How does a small protein grip a patch of strands and loops where greasy side chains lie among charged and polar ones? It has to cover the nonpolar surface without leaving polar groups cut off from both water and partners. Here the patch belongs to bacterial translation initiation factor IF-1, and the binder is an 80-residue minibinder. All structures and binding outcomes below come from computation, not experiment.

Target sequence: MRIHQRAIVLQVLKGGTFRCHLRDNENHEVNAYPCGNMRRHRIVLCAGDEVTVELSPYDLERGRVIWRQSVE

Starting binder: NNKKIIKEVTKYLREKNGNEADEDEDGEGDPDLDTLAEVIKILREQYEKTTDPKEKRFIRWLIRIFIQLYLEQAAELAAA

Predicted starting complex, target first:
């Protein structure tokens, strides 16, 4: 069971993780790591990017970035 | 920061759903609909008791999340 939430990257962290806040709740921050497919393709995320984060209901403060939202 | 509410909800989920078969699985079991409904009920009660606008908004967001989980689980059960 997985929660998918849109988030904004606030900061790229040195360990290859990302500090984000949820788009729908700016007071909730998540520490997210890139999924294996994004690491494989060396997808670059920057502060300000909108992403989709996968969370577990058992740990809502950590998650996995599974998608970068495209801007047209 | 609303970490206390998050911890309380996640503890409840683990207690109701979690620990009967803990040896072979690395993943958590999916909460059943009754457990999700009870979480939603607890959050609605907390929402009514809370007066801080920031905390009310956070609780509303959690309610929305668990309603979405409830609907997804119900759809999965109907499809199976």
């Amino acid at each position: 069971m997985r929660i998918h939430q849109r988030a904004i990257v606030l900061q790229v962290l040195k360990g290859g993780t990302f500090r984000c806040h949820l788009r729908d709740n700016e007071n909730h921050e998540v520490n997210a790591y890139p999924c294996g497919n994004m690491r494989r393709h060396r997808i670059v995320l920057c502060a300000g990017d909108e992403v989709t984060v996968e969370l577990s209901p058992y740990d809502l403060e950590r998650g996995r970035v599974i998608w970068r939202q495209s801007v047209e | 920061n609303n970490k206390k509410i998050i911890k309380e909800v996640t503890k409840y989920l683990r207690e109701k759903n979690g620990n009967e078969a803990d040896e072979d699985e690395d993943g958590e079991g999916d909460p059943d609909l009754d457990t999700l409904a009870e979480v939603i009920k607890i959050l609605r009660e907390q929402y009514e008791k809370t007066t801080d606008p920031k905390e009310k908004r956070f609780i509303r967001w959690l309610i929305r999340i668990f309603i979405q989980l409830y609907l997804e689980q119900a759809a999965e059960l109907a499809a199976a």

Each mutant is made from the best design so far, the incumbent, and compared with it.

Does predicted binding go up, go down or stay flat with G29A, E55M and E76R?

It stays flat. The mutant adds a methyl group in a binder loop and replaces two glutamates in helix 3. Neither it nor the starting design settles into a reliable position on the target, so there are no contacts to compare, and the start remains the incumbent.

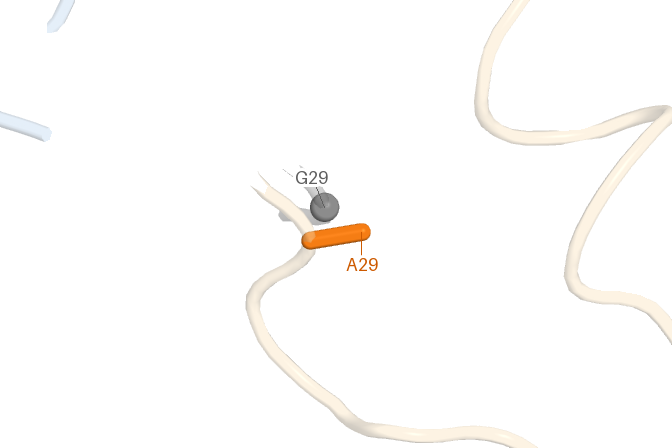
G29A is shown with the old residue in gray and the new in orange; target residues, otherwise blue, are too distant to be drawn. Throughout, dashed lines are the polar contacts of just the one model drawn; some don't hold up in repeat predictions, and the text doesn't count them.

Is the mutant with E28A and D30P a predicted improvement or a regression?

Neither; it is on par. Removing these two negative charges from the binder's loop still leaves the docking uncertain, and the mutations are dropped.

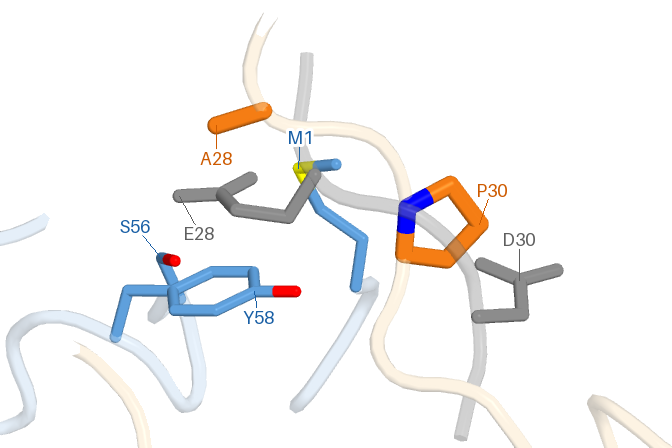
D30P and E28A are shown with target Met1, Ser56 and Tyr58.

Do N19V, D26A and E28A bring a gain in affinity?

Yes, predicted affinity improves. The binder now has a defined placement, with loop residues Val19 and Ala28 lying against target Tyr58, while Ala26 makes no lasting contact. A less acidic, more hydrophobic loop plausibly suits that aromatic ring. The credit belongs to the set, especially as E28A brings no gain when paired with D30P. This mutant becomes the incumbent.

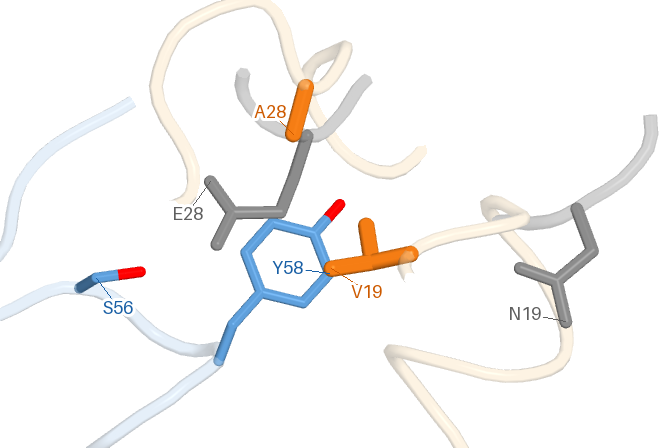
E28A and N19V are shown with target Ser56 and Tyr58.

Do E25P and F58Y enhance binding to the target?

Yes, they enhance predicted binding. In the binder's loop, Glu25 rests on target Ser56, whereas Pro25 meets target Tyr58. In helix 3, the binder's own Phe58 touches target His28; as tyrosine it also hydrogen-bonds to that histidine and reaches target Asn25 and Asn27. Elsewhere, binder Phe66 picks up target Leu60, and binder Ile6 leaves target Glu61.

Proline may stiffen the loop around the target's ring, and the new hydroxyl seems suited to its polar neighbours, but their effects cannot be separated. Both are carried forward.

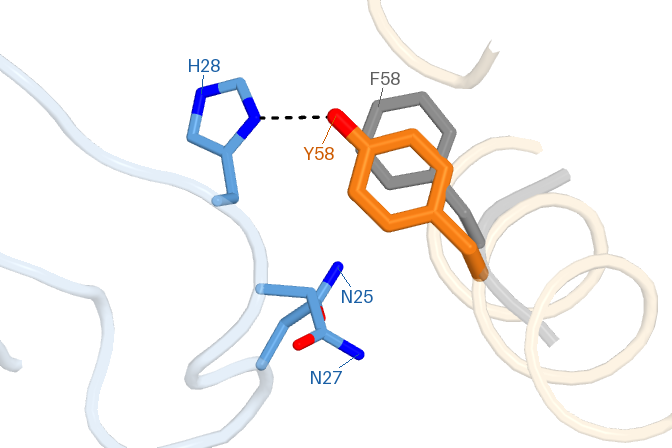
The binder's F58Y is shown with target Asn25, Asn27 and His28.

Which is expected to bind more strongly, the incumbent or a mutant with L13H, V19I and F66L?

The incumbent, by a wide margin. Its Leu13, in helix 1, covers target Pro57 and Tyr58, its Val19 also meets that tyrosine, and its Phe66 sits on target Leu60. The mutant no longer docks convincingly. A more polar histidine and two reshaped hydrophobic side chains probably spoil the fit to this target loop, though no single mutation can be blamed.

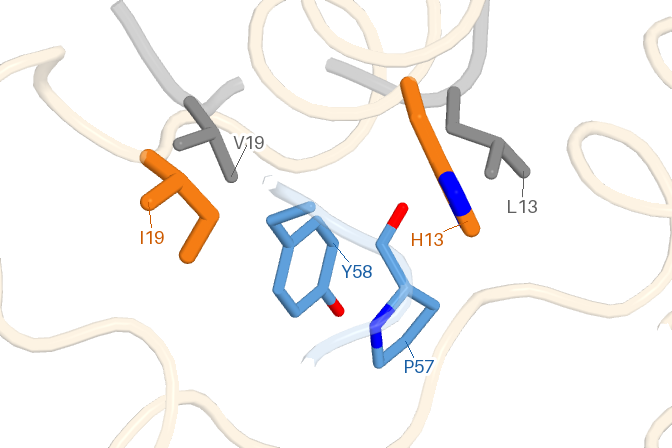
L13H and V19I are shown with target Pro57 and Tyr58.

Up, down or flat: what does K4R do to modelled binding?

Flat. Neither lysine nor arginine at this helix 1 position stays in touch with the target. Other contacts shift, including a new salt bridge from binder Asp24 to target Arg62 and the loss of binder Gln73 from target Met1, with no net benefit. The incumbent stays.

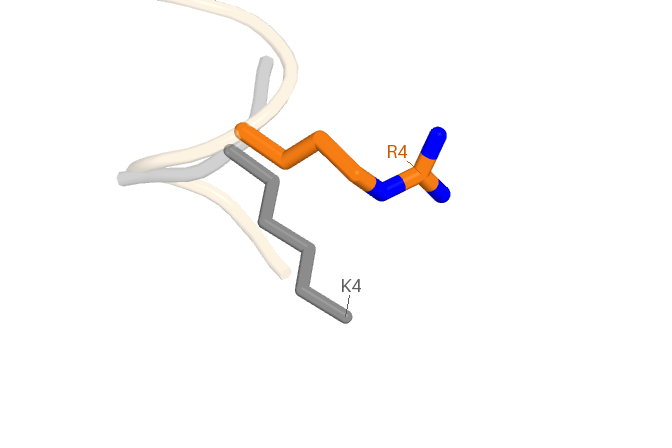
K4R is shown with no target residue near enough to be drawn.

Is D30P by itself an improvement or a regression in predicted binding?

Neither; it matches the incumbent, which is retained. Binder Asp30 lies against target Met1 and hydrogen-bonds to its backbone. Proline keeps the packing but gives up the bond. Binder Asn17 also loses its hydrogen bond to target Tyr58, while binder Lys3 pairs with target Glu61 and binder Pro31 reaches target Pro57. The lost bonds appear either dispensable or compensated.

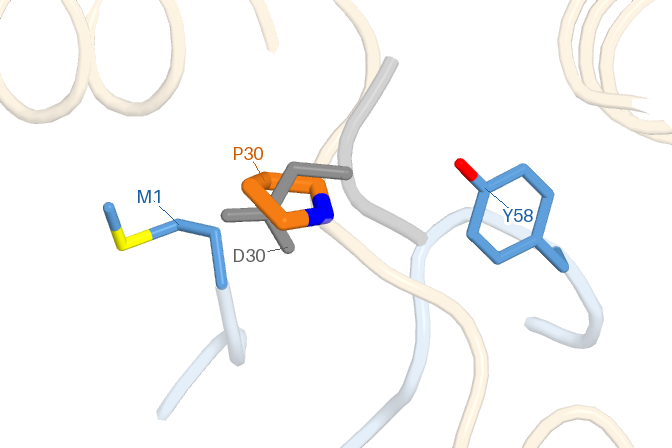
D30P is shown with target Met1 and Tyr58.

Is T10I a gain-of-affinity mutation?

No, it reduces predicted affinity and is discarded. Binder Thr10, in helix 1, contacts target Tyr58, and isoleucine extends to target Asp59 and Leu60 as well. Touching more of the target need not mean fitting it better: the larger side chain may crowd the loop, or put hydrocarbon where a hydroxyl better suits the nearby aspartate.

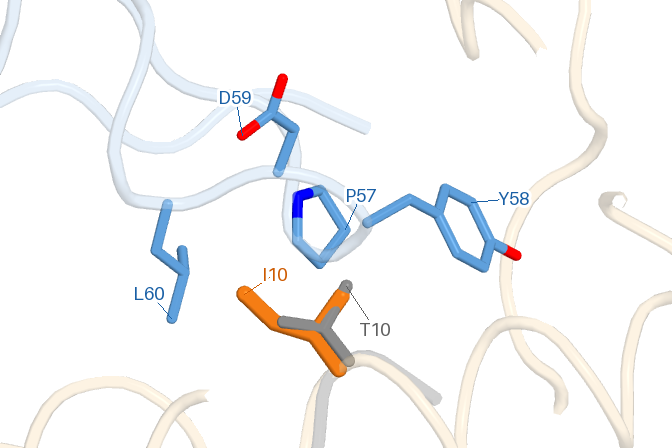
T10I is shown with target Pro57, Tyr58, Asp59 and Leu60.

Does combining I6L, I65L and Y70E enhance binding?

No, computed binding is unaltered, and the incumbent stands. Binder Leu6 keeps the isoleucine's contact with target Leu60 and adds Glu61. Binder Leu65 likewise keeps target Ile3 and adds Leu60. Position 70 in helix 3 has no steady partner either way. Leucine retains isoleucine's size and greasiness, which may be why those exchanges are tolerated.

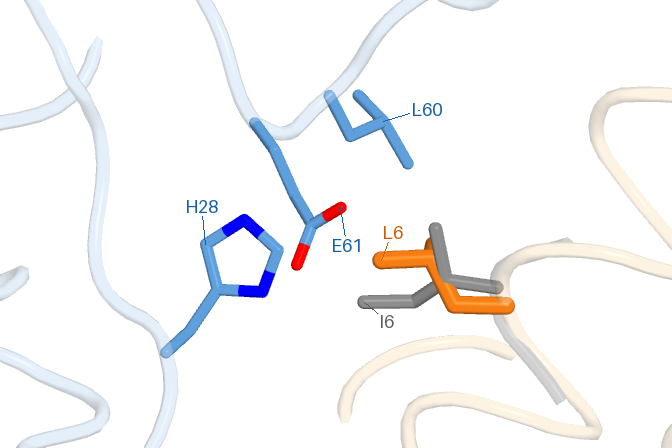
I6L is shown with target His28, Leu60 and Glu61.

How does a mutant with D30P and K54R rank against the incumbent?

They look equivalent in predicted binding, so neither mutation is kept. Binder Pro30 again holds on to target Met1 without the aspartate's hydrogen bond, and binder Pro31 again meets target Pro57. Position 54 in helix 3 stays out of the interface with either basic side chain.

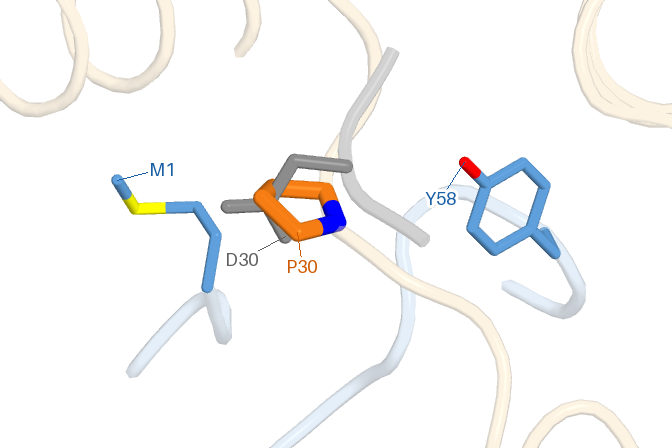
D30P appears alongside target Met1 and Tyr58.

With N17E and K54R, is predicted binding up, down or flat?

Flat, so the incumbent is unchanged. In helix 1, binder Asn17 both touches and hydrogen-bonds to target Tyr58, while glutamate only touches it. Binder Arg54 remains unengaged, and binder Pro31 gains target Pro57. This again suggests that the hydrogen bond from position 17 is not essential.

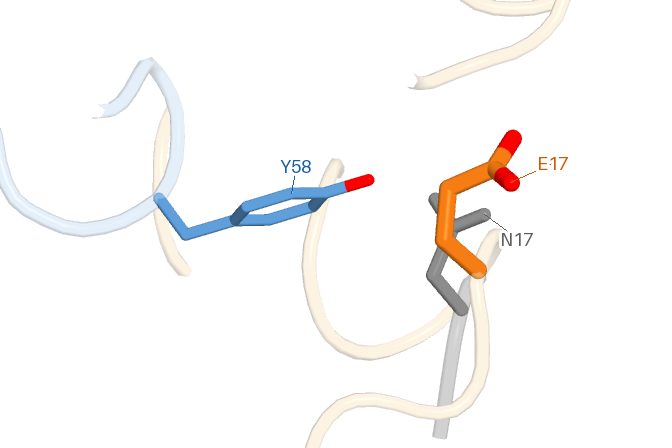
N17E is shown with target Tyr58.

Are T10I and Q68R together an improvement or a regression?

A regression in predicted binding, and the pair is dropped. Binder Ile10 again spreads from target Tyr58 to Asp59 and Leu60, while position 68 in helix 3 has no stable contact before or after. Binder Trp61 gains a hydrogen bond to target Gln5, but binder Ile6 comes off target Leu60. Since T10I loses ground alone, it is the likelier cause.

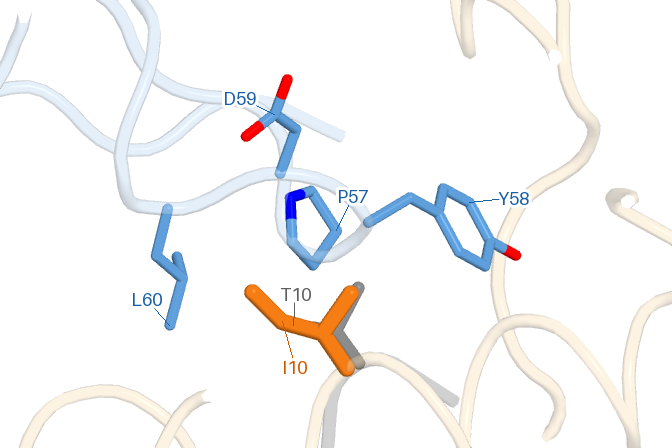
T10I appears alongside target Pro57, Tyr58, Asp59 and Leu60.

Does K3Y bring a gain in affinity?

Yes, modelled affinity improves, and this mutant becomes the incumbent. Near the binder's N-terminus, Lys3 only grazes target Glu61, and Tyr3 only grazes target Asn27, so the tyrosine's own contacts explain little. A salt bridge does appear between binder Lys7 and target Glu61, which suggests an indirect benefit through the seating of helix 1.

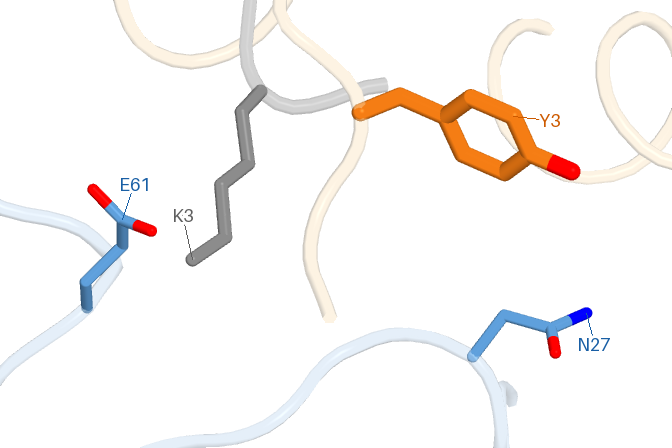
K3Y is shown with target Asn27 and Glu61.

Do D30F and L62Q enhance binding?

No, they sharply reduce predicted binding and are rejected. Binder Phe30 gives up both the packing and the hydrogen bond to target Met1, and merely brushes target Tyr58. In helix 3, Gln62 loses leucine's faint contact with target Leu60. Binder Pro31 gains target Pro57, but binder Leu69 and Gln73 release target Met1, and the Lys7 salt bridge disappears.

Proline is tolerated at position 30, so the missing hydrogen bond alone is an unlikely explanation. The bulky ring may displace the target's N-terminus, or the polar glutamine may unsettle the binder's helix packing.

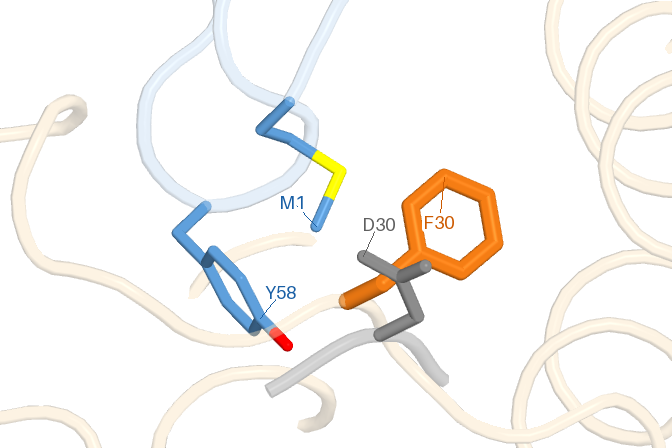
D30F is shown with target Met1 and Tyr58.

Which is predicted to bind more strongly, a mutant with L13M and L69R or the incumbent?

The incumbent, which keeps its place. Binder Met13 covers target Pro57 and Tyr58 as leucine does. In helix 3, Arg69 retains leucine's contacts with target Met1 and Ile3 and adds a hydrogen bond to the backbone of target Arg2. Some new packing forms along the target loop, but binder Ile65 loses target Ile3 and binder Asn17 loses its bond to target Tyr58. A charge beside hydrophobic residues may cost more than the new bond returns, although the flexible methionine could also be responsible.

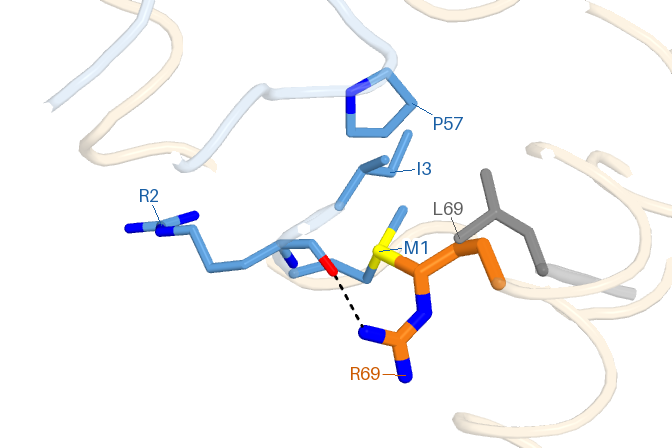
L69R is shown with target Met1, Arg2, Ile3 and Pro57.

Now that the binder carries Tyr3, does T10I send predicted binding up or down, or leave it flat?

Down, so threonine stays. Binder Thr10 already reaches target Tyr58 and Leu60 here, and isoleucine adds target Asp59. A new contact between binder Asn1 and target Glu29 does not rescue the mutant. The repeated loss supports the inference that this spot suits the smaller, more polar side chain.

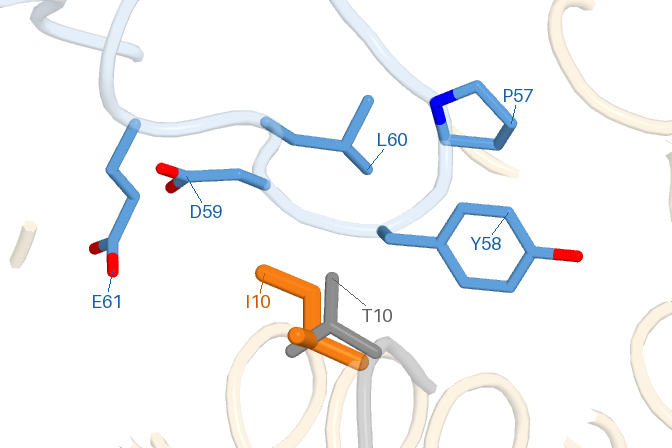
T10I is shown with target Pro57, Tyr58, Asp59, Leu60 and Glu61.

Is the mutant with L36F, I65L and Q68R an improvement or a regression?

An improvement in predicted binding, and all three mutations are kept. In helix 2, Leu36 hardly reaches target Met1, whereas Phe36 packs against it; binder Pro31 meanwhile leaves that methionine. Binder Leu65 trades isoleucine's packing on target Ile3 for glancing contacts with Ile3, Gln5 and Leu60, and binder Arg68 now skims target Ile3, His4 and Gln5.

Aromatic rings pair well with methionine, and the other two mutations appear earlier in mutants that bring no gain. That makes Phe36 a plausible contributor, but no mutant tests it alone.

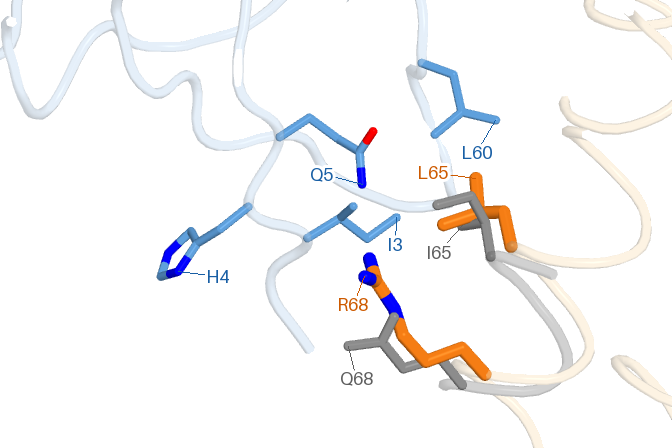
I65L and Q68R are shown with target Ile3, His4, Gln5 and Leu60.

Which design is best overall?

It is this last incumbent, carrying K3Y, N19V, E25P, D26A, E28A, L36F, F58Y, I65L and Q68R. Its predicted binding is far better than that of the start, and its interface is modelled with confidence.

Final binder: NNYKIIKEVTKYLREKNGVEADEDPAGAGDPDLDTFAEVIKILREQYEKTTDPKEKRYIRWLIRLFIRLYLEQAAELAAA

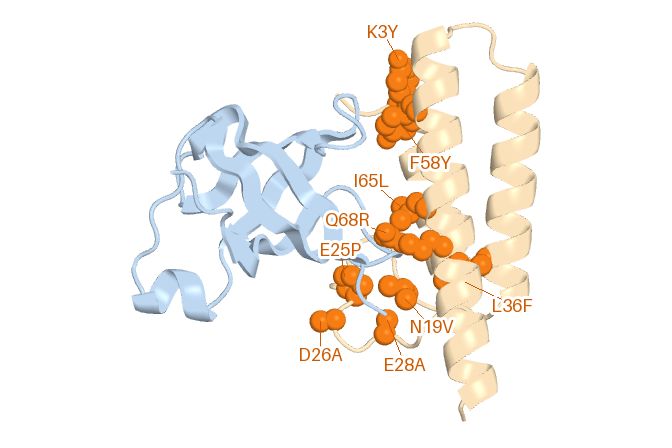
The whole final complex is shown with the target in pale blue, the binder in pale orange and the side chains that differ from the start as orange spheres.

What does this target want from a binder?

The predictions favor a snug, largely nonpolar enclosure for target Tyr58, built from binder Leu13, Val19, Pro25, Ala28 and Pro31 and edged by Thr10, Arg14 and Asn17. They favor hydrophobic cover elsewhere too: binder Ile6 and Phe66 on target Leu60, binder Phe36 on target Met1, and binder Leu69 on target Met1 and Ile3. Around target Asn25 and His28, the best design places aromatics with polar groups, its own Tyr58 and Trp61, while its Asn2 and Lys7 offer target Glu61 a hydrogen bond and a positive charge.

The hydrogen bonds from binder positions 17 and 30 appear expendable. The clearest thing to avoid is isoleucine at binder position 10. With less certainty, because the mutations come in groups, the predictions also disfavor altering binder Leu13, Val19 and Phe66 together, pairing a bulky ring at 30 with a polar residue at 62, and combining a charge at 69 with methionine at 13.